The starting design is a 65-residue, four-helix minibinder modelled against a helical surface of an Abi family protein from Brumimicrobium oceani.

Target sequence: MFTKRAFTIKEQISQLQDRGLNISNFELAEKYLSNISYYRLGEYWYVMQEDKANHIFKPNSQFKDVISLYNFDADLRVLLFSVIEKIEISLRTKLIYHLSHEIDPWWFQDFNLFQNNMALVKTLSNLQEILERTKDVTNV

Starting binder sequence: MSRPSRELILAYFRENPEFALVIILYAAFFGGDVDPEVEEVAREVWRSLSPEERREAIRRLAELA

A model of the two together, with the target as the first chain:
């Protein structure tokens, strides 16, 4: 009854090659597959597949390109952190300024507790408007 | 090692437009610190999105935070 088992690293490599992924450095491929996993690396090679239903890679797809996408994504996530922090600081600064000039400063202490993921989500949901205003000024 | 090709970056941002938005926002907040080709591709993808696709990308970005 049970006929399926977990693929070994070598079996995973053979499958990727059968699907059109070129692998010139097997040691490197084995390291990434064993340390990151087939499933997580799949999140990156997905964009390299021309037939996603059958998992067929575009011609000349290289395993090193999967690695470059993985590292590129890691770099993007560092930038993400910086962007989120900048948005939170800017929003908090504008709120404190407005409250200090229009309402007794006492009120803004309670409002600092308002800053959370929900406020950030709401701010990010309005970013399309901010980006469009910027583009109107800069002809983007 | 080496950065992905323009074609791969384009494909990646099309599947993950929230990261195209990260690049656009980073360039806006921090000026000039982004590889010009990466920024060009991010803006190309963002311009191609419908309003609904842009809202979805913003939701995905917020969930990453």

The binder's first helix lies along target V47, L69, F72 and L76, and its Y12 hydrogen-bonds to target D73. The second helix covers a largely nonpolar stretch from target L76 to I87. The third places binder R43 near target K135, and the fourth rests against target L80, V121 and L124.

All structures and effects on binding described here are computed predictions, and none has been measured. Each variant carries mutations in the binder and is compared with the parent, the best design up to that point.

E15K with L25R is expected to hurt severely. In the parent, E15 in the first helix lies against target Y46 and V47, and L25 in the second sits among target V83, L127 and L131. The variant cannot be placed on the target with confidence, so its contacts are unknown. A charged arginine among nonpolar side chains is a plausible cause, although the lysine may contribute.

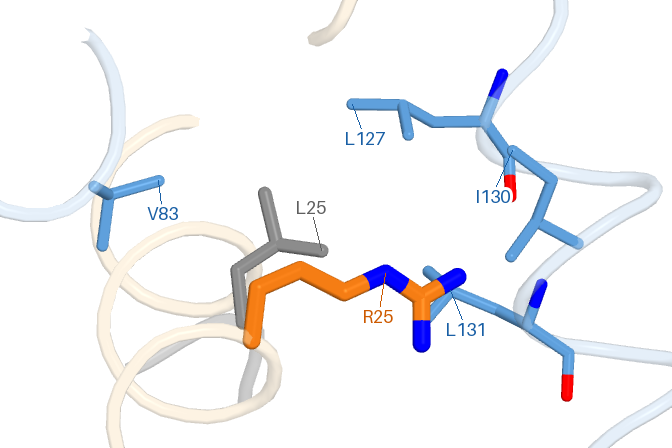
L25R laid onto the parent's pose near target V83, L127 and L131, with the old side chain gray, the new one orange and target residues blue. In every panel, a dashed line is a polar contact in that particular model; the description keeps to bonds found in a majority of the models.

V22I, in the second helix, is expected to hurt. Isoleucine meets target L79 and L80 just as valine does. Binder L8 gains target M48 and L69, but Y12 and F13 lose target L76, and L25 loses target L127. The site may already be full, so that an extra methyl group unsettles the neighbouring contacts.

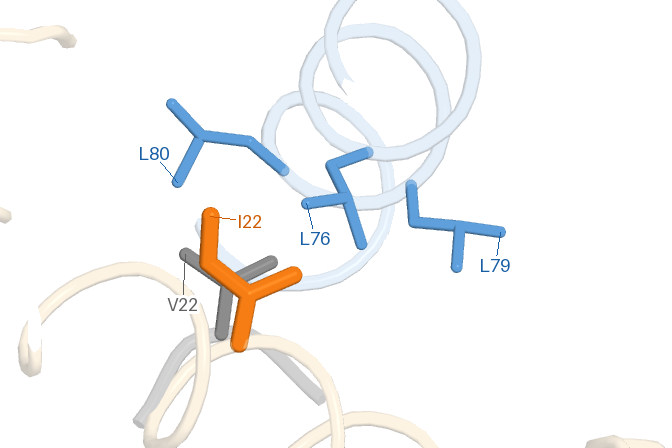
V22I beside target L76, L79 and L80.

R43W, in the third helix, is expected to help. Arginine holds a positive charge close to target K135, whereas tryptophan lies against target L131 and E132. Binder L8 also reaches target L69. The gain probably reflects both relief of repulsion and a broad ring that can cover a leucine and the carbon stem of a glutamate. This variant becomes the parent.

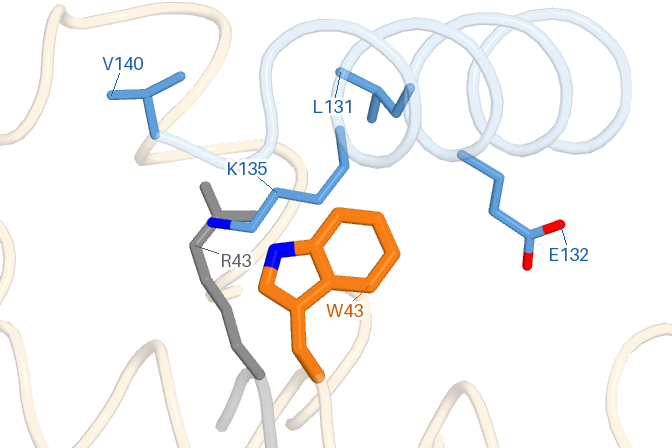
R43W with target L131, E132 and K135.

Combining M1F and Y12K is expected to hurt a great deal. The binder's first residue touches target N71 in either form. Y12 spans target Y44, V47, L69, D73 and L76, while lysine keeps only D73 and L76 from that set and adds F72. It trades the hydrogen bond to target D73 for a salt bridge. Farther along, contacts are both gained and lost, with binder F29 leaving target V83 and K86. The likeliest reading is that a charge pair cannot replace the ring's coverage, though M1F is not tested separately.

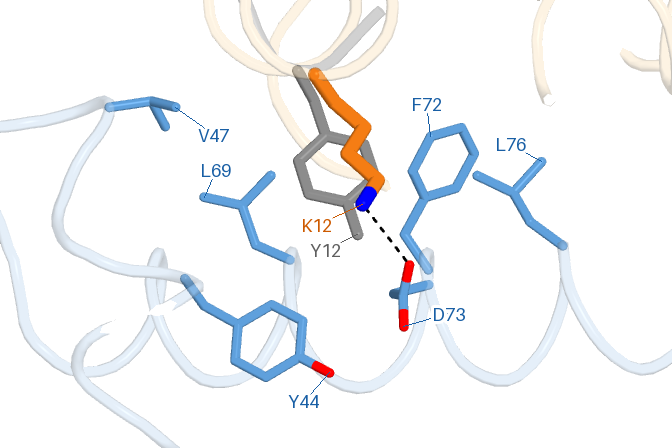
Y12K among target Y44, V47, L69, F72, D73 and L76.

The addition of a hydroxyl in F19Y is expected to hurt. Phenylalanine at this second-helix position touches target L76 and R77, but tyrosine retains only L76. The hydroxyl may be poorly accommodated here, moving the ring away from the arginine.

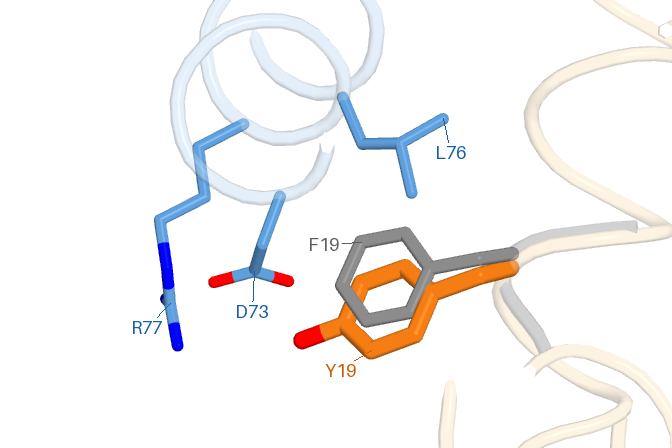
F19Y near target D73, L76 and R77.

L8Y together with R47Q is expected to hurt. In the first helix, the bulkier tyrosine keeps target D65 and exchanges target L69 for M48. Binder R47 has no lasting contact, and glutamine only grazes target K135. Binder E7 gains a salt bridge to target K58, yet Y12, Y26 and F29 lose target Y44, S82 and V83, respectively. These scattered changes do not single out either mutation.

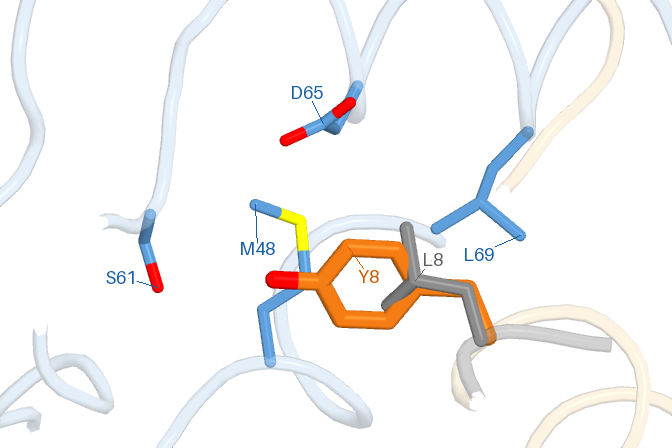
L8Y with target M48, D65 and L69.

Y26L alone is expected to hurt severely. The tyrosine extends from the second helix across target L79, S82 and V83, and with leucine there the binder has no reliable placement. Leucine is also hydrophobic, so the result suggests that this site needs the reach or flat shape of the aromatic side chain.

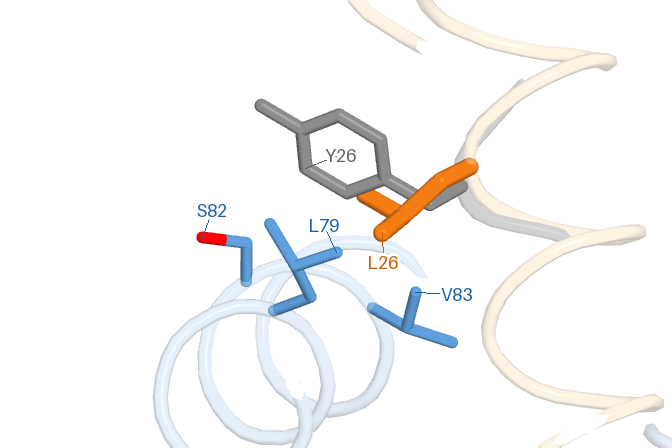
Y26L laid onto the parent's pose beside target L79, S82 and V83.

The pair V22M and R59F is expected to hurt. Methionine adds target L76 and V83 to valine's contacts with L79 and L80. In the fourth helix, R59 only brushes target V121, while phenylalanine settles against both V121 and M118. Binder F29 and F30 find new partners, but F29 loses target V83 and K86, and Y26 loses target S82. Crowding at position 22 would agree with the V22I result, although R59F may share responsibility.

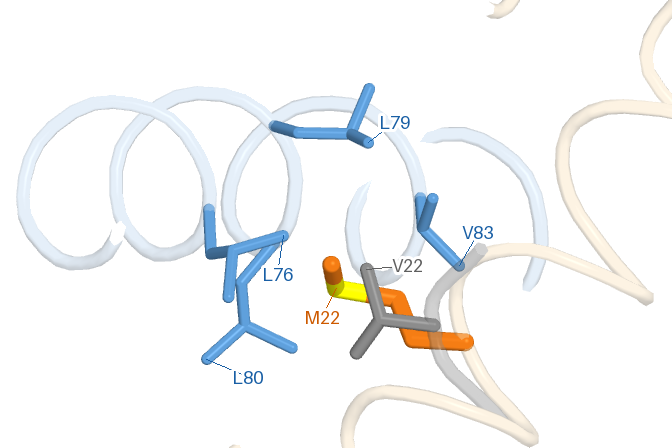
V22M among target L76, L79, L80 and V83.

L25E is expected to hurt badly. Leucine touches target V83 in the parent, whereas glutamate lies against target I87 and the binder sits differently on the target. Binder F30 takes up target V83, while F29 loses it and Y26 loses target S82. This single mutation supports the inference that position 25 faces a surface too nonpolar for a charged group.

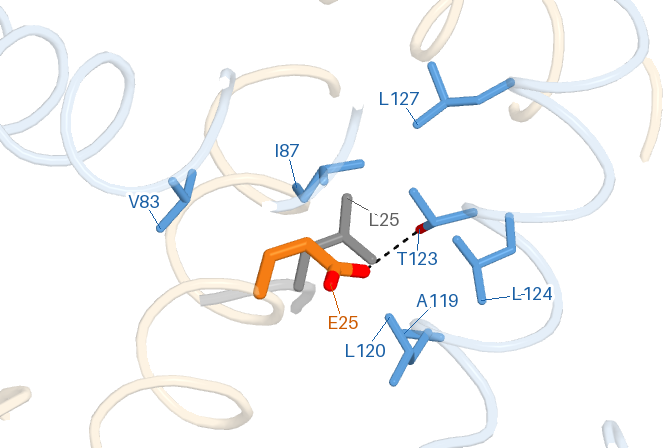
L25E with target V83, I87, L120, L124 and L127.

F29H with R59M is expected to hurt. F29, late in the second helix, covers target V83, K86 and I87, and histidine maintains none of these contacts. Methionine at position 59 gives up arginine's marginal contact with target V121. The smaller, more polar ring at position 29 seems the more likely cause, given how much packing disappears there.

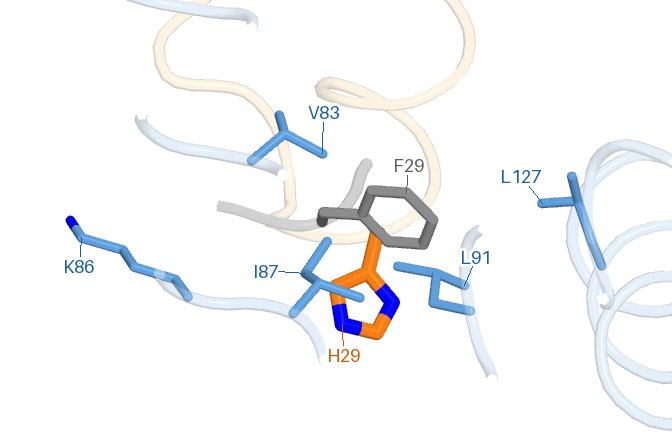
F29H near target V83, K86 and I87.

Together, I23W and R54K are expected to hurt substantially. I23 in the second helix touches target L76, and tryptophan extends this to target F72 and L79. In the fourth helix, lysine preserves arginine's salt bridge to target E132. The contacts do not explain the decline, though a large ring may be awkward in an area already occupied by binder F13 and V22.

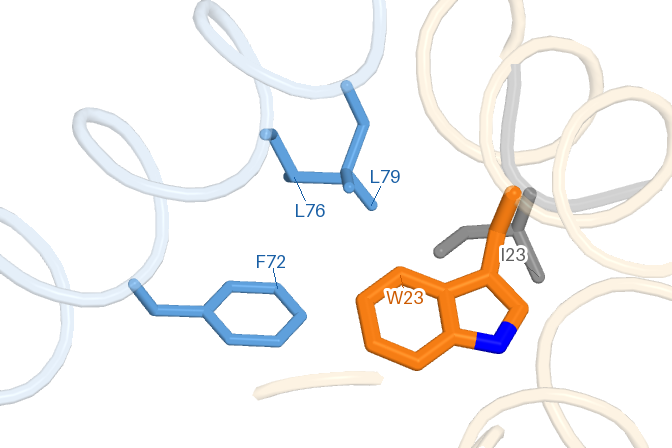
I23W against target F72, L76 and L79.

M1L paired with F29E is expected to hurt. The binder's first residue moves from target N71 to I67. Glutamate at position 29 abandons target V83, K86 and I87 for a hydrogen bond to target S90, and the binder changes position. As with histidine, a polar side chain appears to be a poor substitute for phenylalanine, although neither replacement is tested alone.

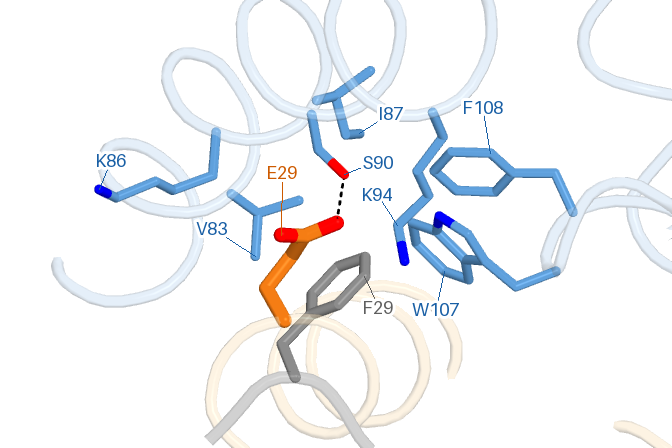
F29E with target V83, K86, I87 and S90.

F13W and L21A in combination are expected to hurt heavily. Tryptophan in the first helix keeps phenylalanine's contacts with target F72 and L76, and position 21 in the second has no persistent target contact before or after. The binder nevertheless moves: R3 gains target F72, F30 gains target V83, and Y26 loses target S82. The larger ring could act as a wedge, or the loss of leucine could loosen the binder's own packing.

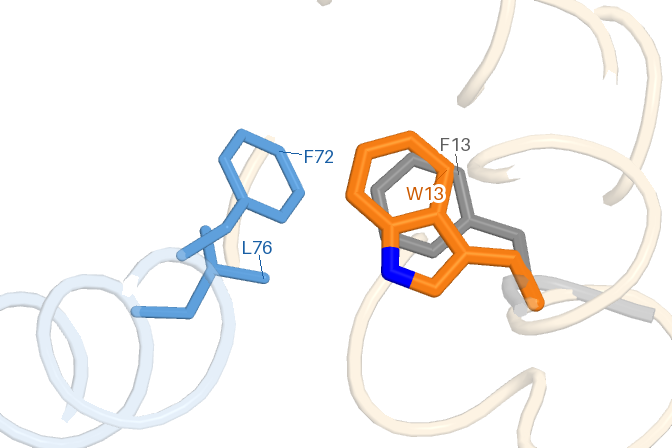
F13W beside target F72 and L76, with the parent binder laid onto the new pose.

E15H with D33E is expected to help. Histidine lies against target Y46 and V47, as glutamate does, and position 33, in a loop, remains out of steady contact with the target. Binder W46 gains a hydrogen bond to target Q128. A largely neutral ring may suit the tyrosine and valine better than a carboxylate, but the benefit cannot be assigned to one mutation. Both are carried forward in the new parent.

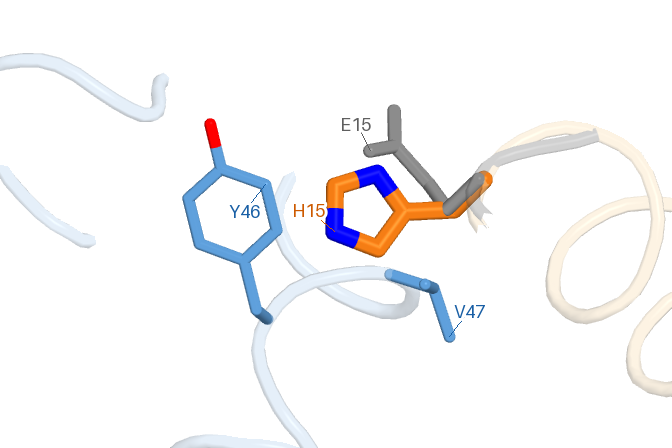
E15H next to target Y46 and V47.

Introducing L21D and L25R is expected to hurt sharply. Aspartate loses leucine's faint contact with target Q128, and arginine leaves target V83 and L127 to skim target N116. The binder is displaced, with Y12 losing target Y44 and V47, and I24 losing target L131. L21D may contribute, but the result fits the earlier declines with either sign of charge at position 25.

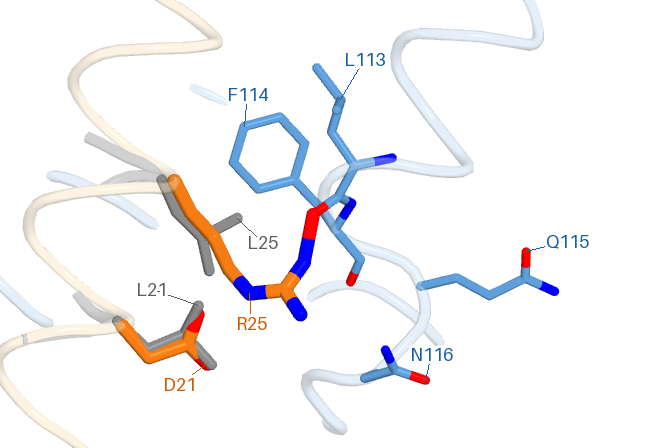
L25R and L21D with target L113, F114, Q115 and N116, with the parent binder laid onto the new pose.

P4F, in the loop before the first helix, is expected to hurt greatly. Phenylalanine touches the same target residues as proline: S68, L69 and F72. Binder F29 gains target L127, but Y12 loses target Y44 and V47, and F13 loses target L76. Proline's compact ring and restricted backbone may help seat the helix that follows.

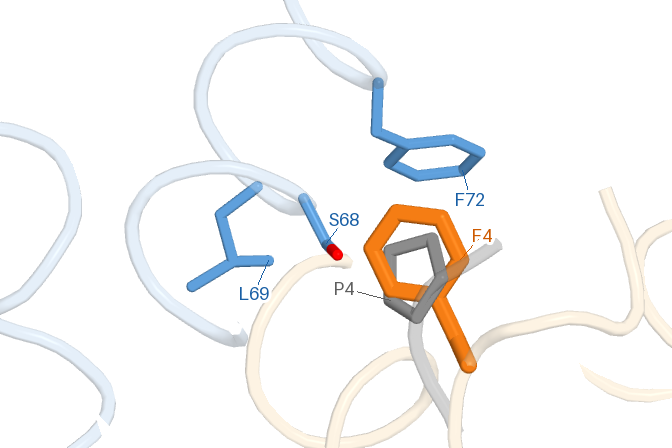
P4F against target S68, L69 and F72.

I9Q combined with R55E is expected to help. Glutamine in the first helix retains isoleucine's contact with target F72, while position 55 in the fourth makes no sustained target contact in either form. Binder F19 gains target L80, and Y12 loses target Y44 and V47. These contacts offer no clear explanation, and the two mutations are not separated. The variant replaces the parent.

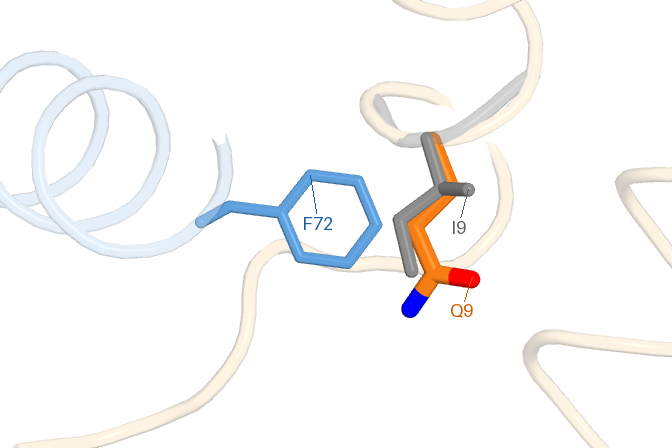
I9Q beside target F72.

I23V is expected to make little difference. The shorter valine keeps only a glancing contact with target L76, and binder L61 loses target L80. Position 23 appears to tolerate a slightly smaller side chain, but there is no gain and the parent keeps isoleucine.

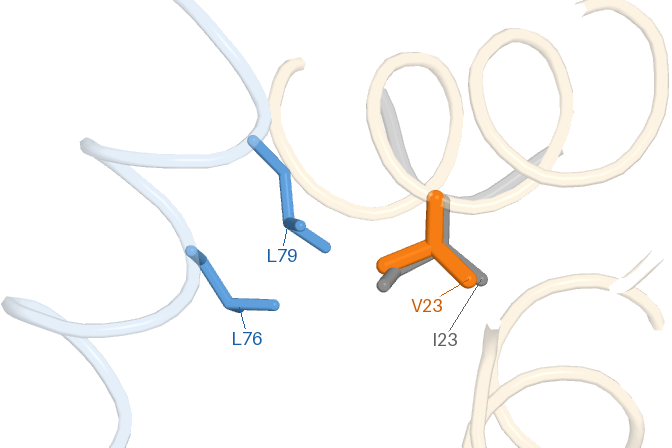
I23V near target L76 and L79.

The best design overall carries I9Q, E15H, D33E, R43W and R55E. It is predicted to bind far better than the starting design, and its interface is modelled with confidence.

Final binder sequence: MSRPSRELQLAYFRHNPEFALVIILYAAFFGGEVDPEVEEVAWEVWRSLSPEEREEAIRRLAELA

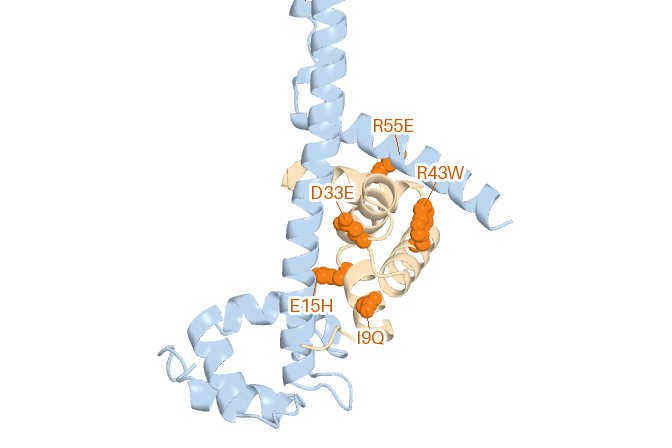
The final complex, with the target pale blue, the binder pale orange and the side chains that differ from the start as orange spheres.

The predictions favor a close-fitting hydrophobic face along the target surface from L69 to I87. Single mutations support keeping binder P4 against target L69 and F72, F19 against target L76 and R77, a small valine at position 22 against target L79 and L80, nonpolar L25 at target V83, and aromatic Y26 across target L79, S82 and V83. Paired mutations suggest, less firmly, keeping binder Y12 with its hydrogen bond to target D73, F13 over target F72 and L76, and F29 over target V83, K86 and I87. Isoleucine or valine serves at position 23.

Beside target L131, E132 and K135, the predictions favor tryptophan over arginine at binder position 43. Binder H15 and Q9 are compatible with the interface, though each is supported only together with a partner mutation. The changes to avoid are charge at position 25, polar replacements for F29, loss of the ring at position 12 or 26, and added bulk at positions 4 and 22 and probably 13 and 23. In these models, a larger side chain or a new salt bridge often fails to improve a site that is already well packed.